# A minibinder for a Ferruginibacter response regulator

The target is a response regulator transcription factor from Ferruginibacter, possibly a single domain of it: MYNILIVEDEVELSHLYVRLFSLCRYRIKVVSAGKDIHAVITDYQPDVILLDIYLRGEDGRDICKEIKQIHQNIPIILVSTANQLKQMADACGADDYIEKPFDIYNIMNKVARWGKGCEKLKLDSAK

The starting design is a 65-residue minibinder: HPLTDDEVVMVGFNIAMYLLVKKGLKSLREVIAHPDFLKILRKKYSDDNIERVREFLEEVIPESQ

## The site

The binder's helix 1 lies across a hydrophobic patch formed by the target's Leu13, Leu16, Tyr17, Leu20, Leu23 and Ile104, and along the neighboring loop from Lys100 to Asp103. Binder helices 2 and 4 meet the side of this patch, near the target's Glu12, His15 and Arg19.

All structures and effects on binding described here are computed, not measured. Each mutant carries one substitution in the binder and is compared with the best design so far.

## Contacts around the rim

Leu28→Met, in helix 2, gives a poorer predicted binder. Leucine packs against the target's Glu12 and Leu16 while its backbone hydrogen-bonds to Glu12. Methionine keeps the packing but loses the bond, and the binder's Phe56 and Val60 leave Leu16. The longer, unbranched chain may seat this corner less well.

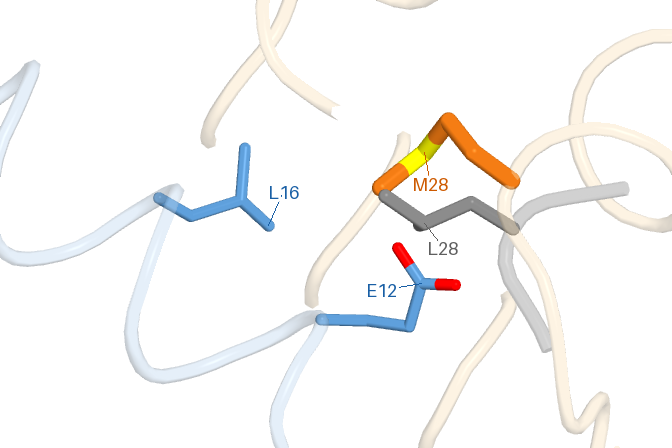
Leu28→Met beside the target's Glu12 and Leu16, with the old side chain gray, the new one orange and target residues blue. Here and below, any dashes link polar atoms that lie close in one sampled model; the text goes by what most predictions agree on, which may be fewer bonds.

With Val60→His, in helix 4, predicted affinity is lower. Histidine retains valine's packing on the target's His15 and Leu16 and also reaches Arg19. However, the backbone hydrogen bond to His15 goes, as does the salt bridge from the binder's Glu59 to Arg19. The larger, polar ring perhaps crowds this edge.

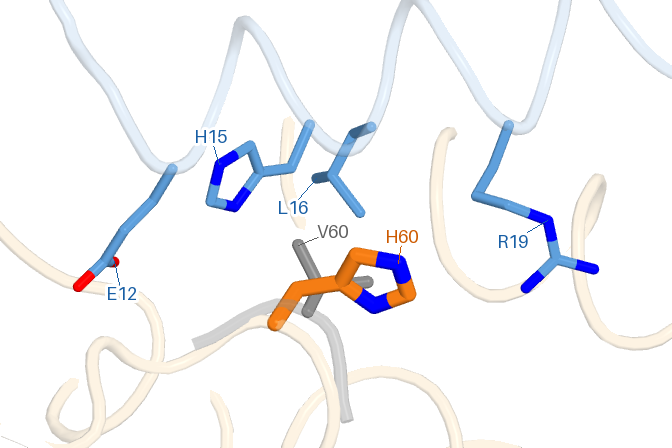
Val60→His with the target's Glu12, His15, Leu16 and Arg19.

The calculation disfavors Asp6→Val, near the start of helix 1. Both residues touch the target's Leu23, but only aspartate forms a salt bridge with its Lys120. The binder's Val9 also loses touch with Arg19. Extra hydrophobicity seems a poor trade for the charge here.

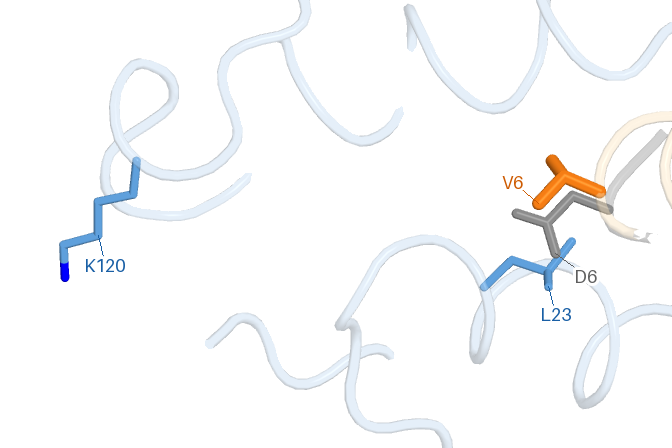
Asp6→Val with the target's Leu23 and Lys120.

Glu59→Ser, in helix 4, leaves predicted affinity about the same. The salt bridge to the target's Arg19 disappears, and the short serine hardly reaches that residue. The charge pair therefore looks dispensable, at least with serine in its place.

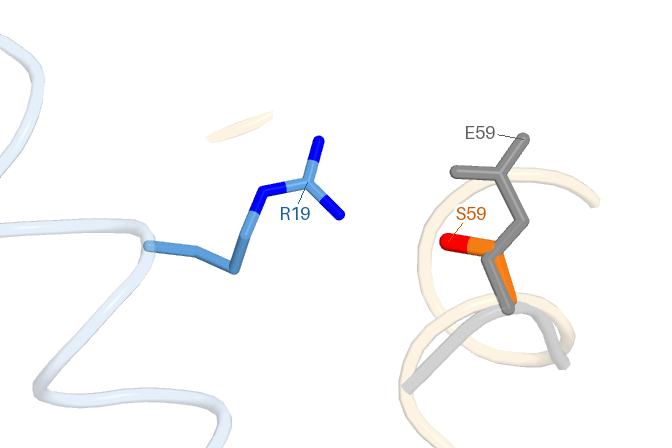
Glu59→Ser beside the target's Arg19.

Glu59→Met makes a poorer predicted binder. Like serine, methionine gives up the salt bridge and only grazes the target's Arg19, so the contacts do not explain why the two fare differently.

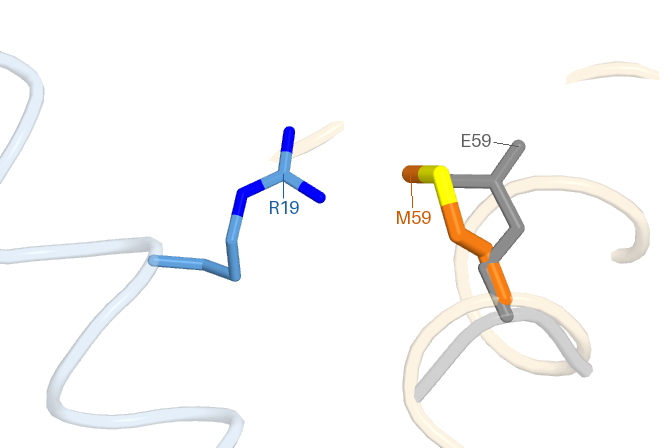
Glu59→Met beside the target's Arg19.

Leu28→Asn lowers predicted affinity. Asparagine preserves the backbone hydrogen bond to the target's Glu12 and adds one from its side chain, but leucine's packing on Glu12 and Leu16 is lost. Together with the methionine mutant, this suggests that the position benefits from having both nonpolar packing and the backbone bond.

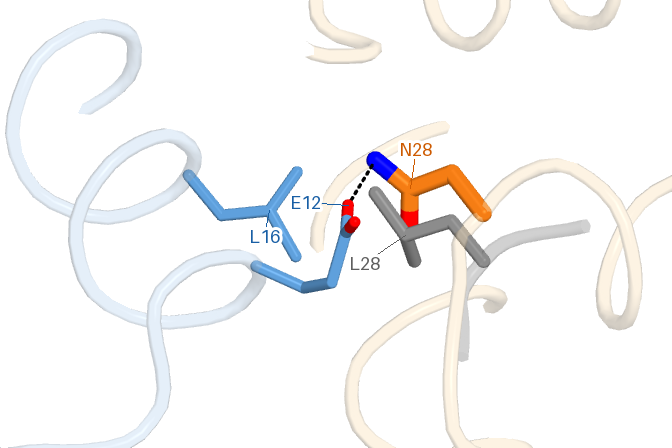
Leu28→Asn with the target's Glu12 and Leu16.

## Helix 1 over the hydrophobic patch

Met10→Pro is disfavored by the calculation. Methionine rests on the target's Ile104 and Leu121, whereas proline keeps Ile104 and exchanges Leu121 for Leu23. Proline also lacks the backbone NH that helical hydrogen bonding needs, so strain in helix 1 may add to the cost of the shorter reach.

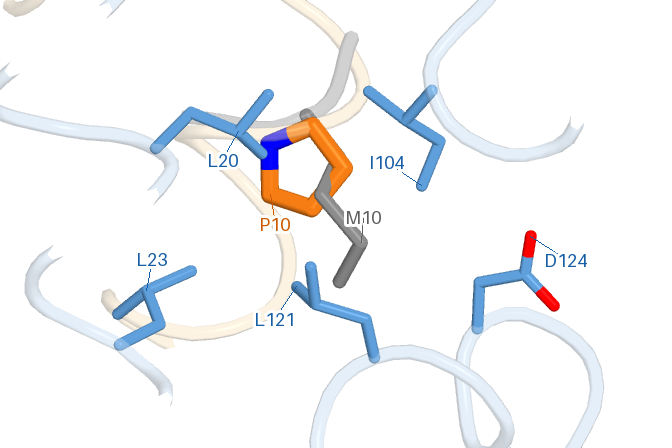
Met10→Pro among the target's Leu20, Leu23, Ile104, Leu121 and Asp124.

Phe13→Leu yields a far poorer predicted binder. The phenylalanine ring sits among the target's Leu16, Tyr17, Leu20, Phe102 and Ile104. Leucine still meets the aliphatic residues but misses the aromatic Tyr17 and Phe102, and the binder's Asp6, Val9 and Asn14 each lose a contact. Hydrophobicity alone is apparently insufficient: the pocket seems to need the ring's size and flat shape.

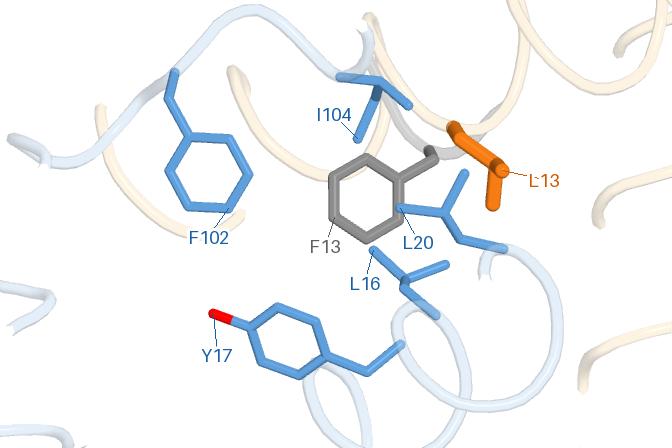
Phe13→Leu among the target's Leu16, Tyr17, Leu20, Phe102 and Ile104.

## Outer positions and the target's loop backbone

Thr4→Ser makes no appreciable difference in the calculation. Neither residue has a lasting contact with the target from this loop position, and both offer a small hydroxyl-bearing side chain.

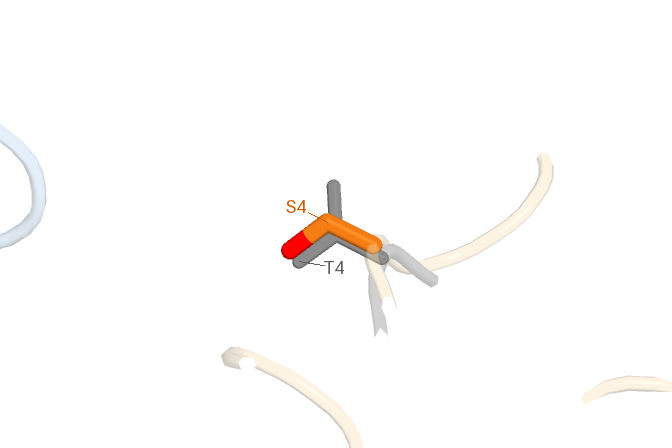
Thr4→Ser, with no target residue close enough to be drawn.

For Glu59→Ala, predicted affinity is lower. The salt bridge to the target's Arg19 is gone, and alanine makes no stable contact in its place. Since serine loses the same bridge without penalty, that loss cannot be the whole explanation.

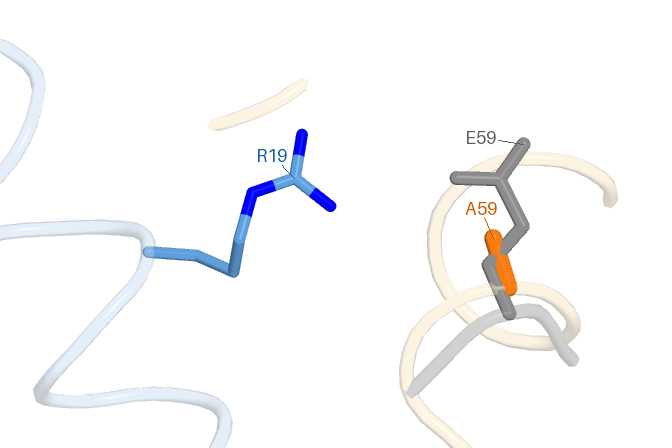
Glu59→Ala beside the target's Arg19.

Asn14→Gln, in helix 1, produces a better predicted binder. Asparagine touches the target's Asp103 and hydrogen-bonds to the backbone of Ile104. Glutamine bonds to the backbone of both Phe102 and Ile104 and packs on Ile104, while the binder's Val21 gains contact with the target's Thr81. The extra methylene probably brings the amide within better reach of the main chain. This mutant becomes the best design so far, and Gln14 is carried forward.

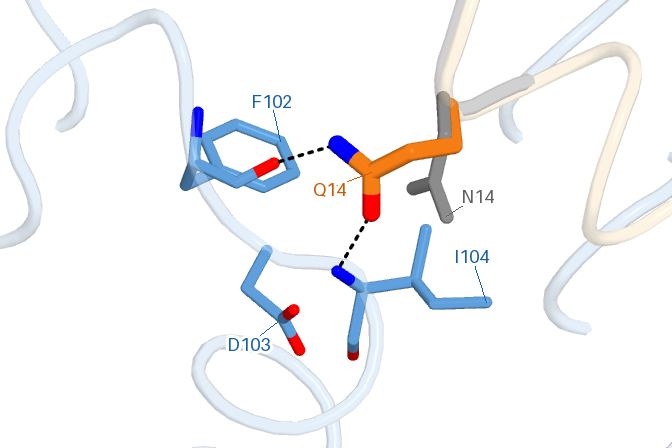
Asn14→Gln with the target's Phe102, Asp103 and Ile104.

Predicted affinity is higher with Pro62→Val, in helix 4. Proline packs on the target's Glu12 and His15, yet valine has no persistent target contact. The gains come from its neighbors: the binder's Glu63 forms a salt bridge with Arg19 and a backbone hydrogen bond to His15, replacing the one from Val60, and Ser64 settles against Glu12. Removing proline's constraint plausibly lets the end of the helix rearrange. Val62 joins Gln14 in the best design so far.

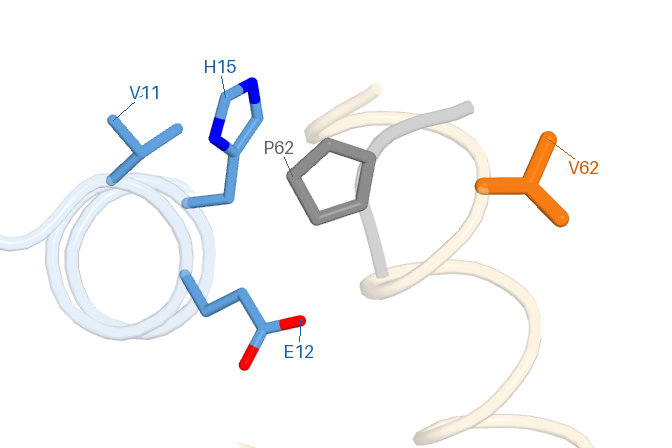
Pro62→Val with the target's Val11, Glu12 and His15.

Gln14→Met is disfavored by the calculation. Methionine still packs on the target's Ile104 but cannot reproduce the hydrogen bonds to the Phe102 and Ile104 backbone. New contacts from the binder's Met10 to the target's Leu23 and Leu123 do not make up for it. The three residues seen at position 14 suggest that both length and a polar tip matter.

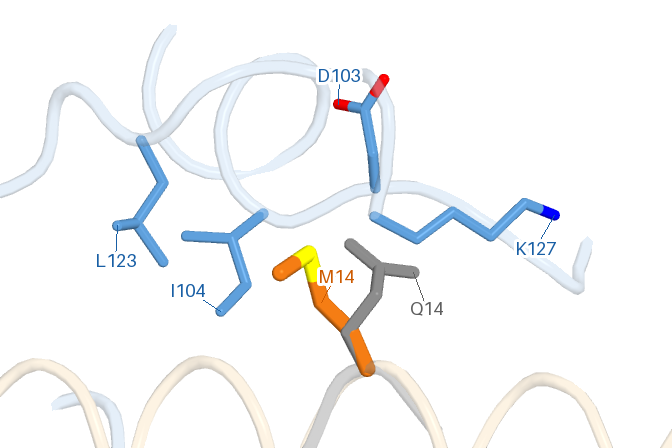
Gln14→Met with the target's Asp103, Ile104, Leu123 and Lys127, the old binder laid onto the new pose.

## Around the target's Pro101 and Arg19

Met17→Ala, in helix 1, is a poorer predicted binder. Methionine spans the target's Leu13, Lys100, Pro101 and Phe102, of which alanine reaches only Phe102. The binder's Tyr18 comes to touch Pro101, but the methyl group likely leaves too much space unfilled.

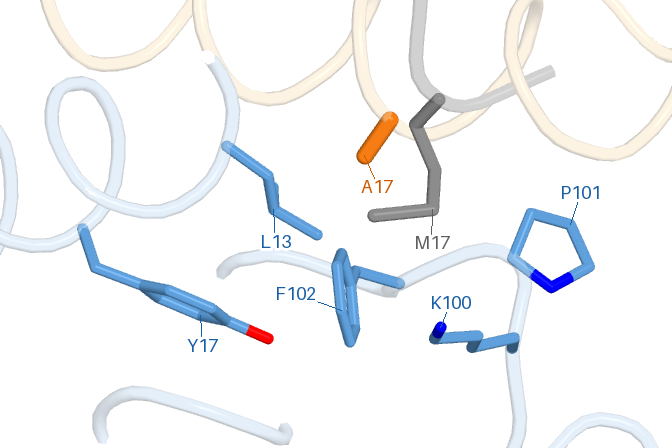
Met17→Ala among the target's Leu13, Tyr17, Lys100, Pro101 and Phe102.

With Phe56→Met, in helix 4, predicted affinity is roughly unchanged. The ring's packing on the target's Leu16 and Arg19 shrinks to a faint touch on Arg19, and the binder's Glu63 loses its hydrogen bond to His15. New contacts from the binder's Val60 to Arg19 and Met10 to Leu23 may compensate. Phe56 stays.

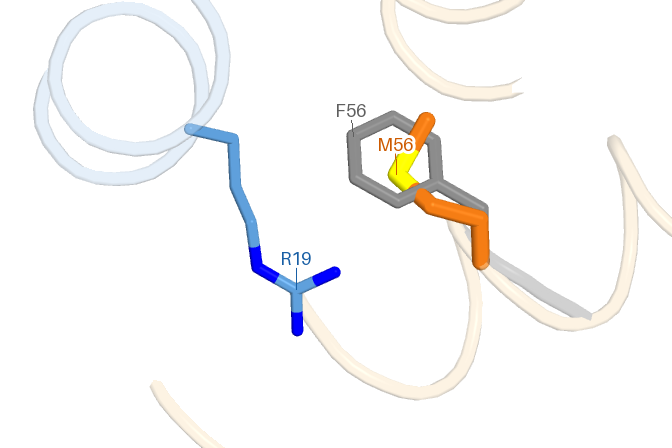
Phe56→Met beside the target's Arg19, the old binder laid onto the new pose.

The calculation is about neutral on Met17→Glu. Glutamate loses the target's Leu13 and Lys100, but still packs on Pro101 and Phe102 and adds a hydrogen bond to the Phe102 backbone. Unlike alanine, it seems long enough to recover through polar contact what it gives up in packing. Met17 is retained.

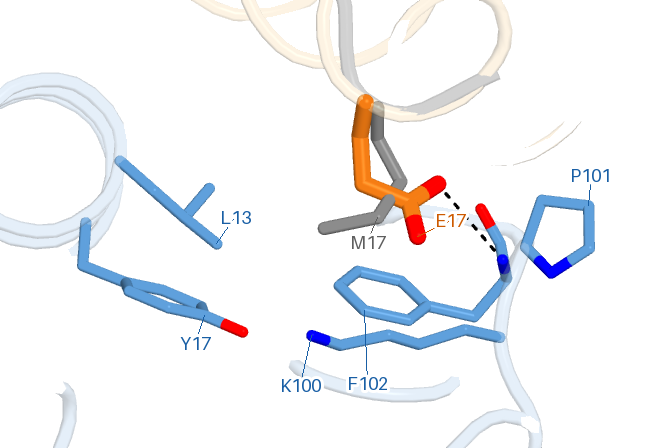
Met17→Glu among the target's Leu13, Tyr17, Lys100, Pro101 and Phe102.

Glu59→Trp neither raises nor lowers predicted affinity appreciably. Tryptophan packs on the target's Arg19 in place of the salt bridge, and the binder's Glu63 loses its bonds to His15 and Arg19. An indole against arginine may offset these losses, or those polar contacts may contribute little. Glu59 remains.

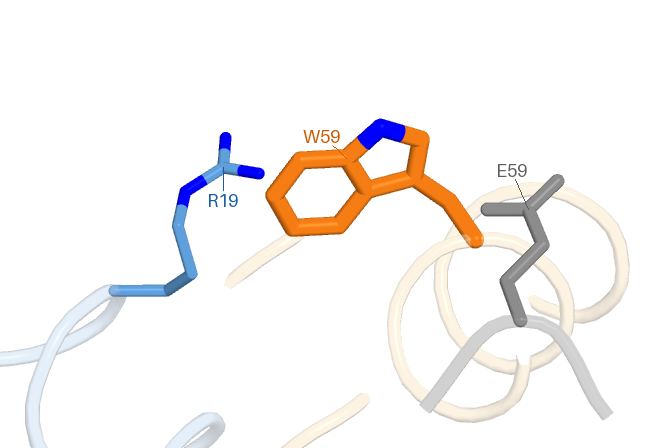
Glu59→Trp beside the target's Arg19.

Lys22→Arg, in helix 1, is an equally good predicted binder, or nearly so. Both long, positively charged side chains pack on the target's Pro101, and arginine finds no additional partner. The substitution is not adopted.

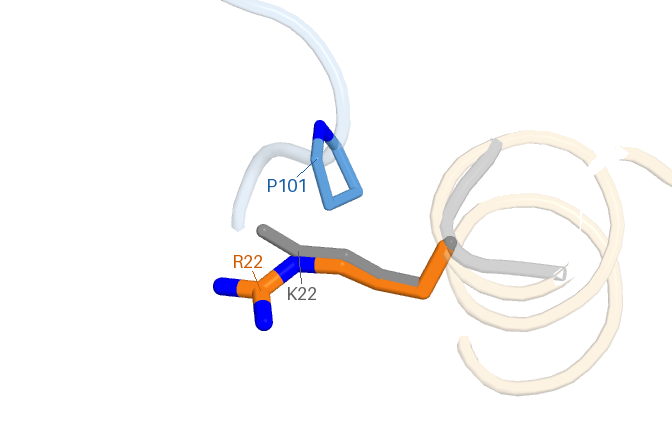
Lys22→Arg beside the target's Pro101.

## The resulting complex

The best design overall carries Asn14→Gln + Pro62→Val. It is a far better predicted binder than the starting design, and its interface is modelled with confidence.

Its sequence is: HPLTDDEVVMVGFQIAMYLLVKKGLKSLREVIAHPDFLKILRKKYSDDNIERVREFLEEVIVESQ

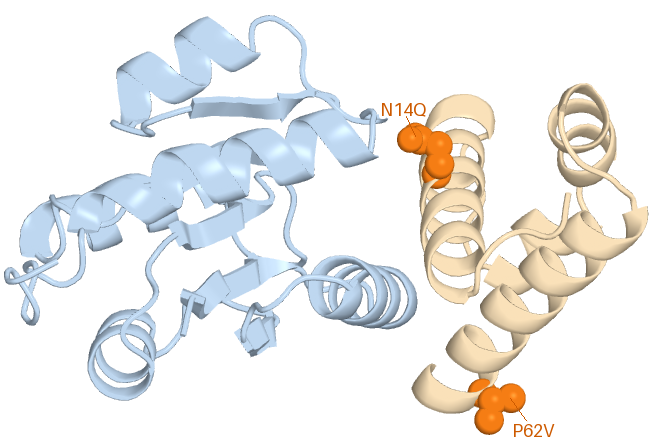
The whole final complex, with the target pale blue, the binder pale orange and the side chains that differ from the start as orange spheres.

## What this target wants from a binder

The predictions favor an interface built around helix 1, with a large aromatic ring at binder position 13 reaching the target's Tyr17 and Phe102. Position 14 does best with glutamine, whose amide meets the target's backbone at Phe102 and Ile104. Position 17 calls for a long side chain against the target's loop, either methionine or glutamate. Methionine is preferred to proline at position 10, and aspartate to valine at position 6, although the salt bridge to the target's Lys120 is absent from the final model.

Along the target's Glu12, His15 and Leu16, the predictions favor branched nonpolar residues at binder positions 28 and 60. They also prefer valine to proline at position 62, apparently for its effect on neighboring residues. Binder positions 4, 22 and 56 tolerate the replacements tried. Position 59 accepts glutamate, serine or tryptophan but not methionine or alanine, a pattern that no simple rule of charge or size explains.

The changes to avoid, according to the calculation, are proline within helix 1, too short a side chain at position 17, loss of the amide at position 14 and, above all, loss of the ring at position 13.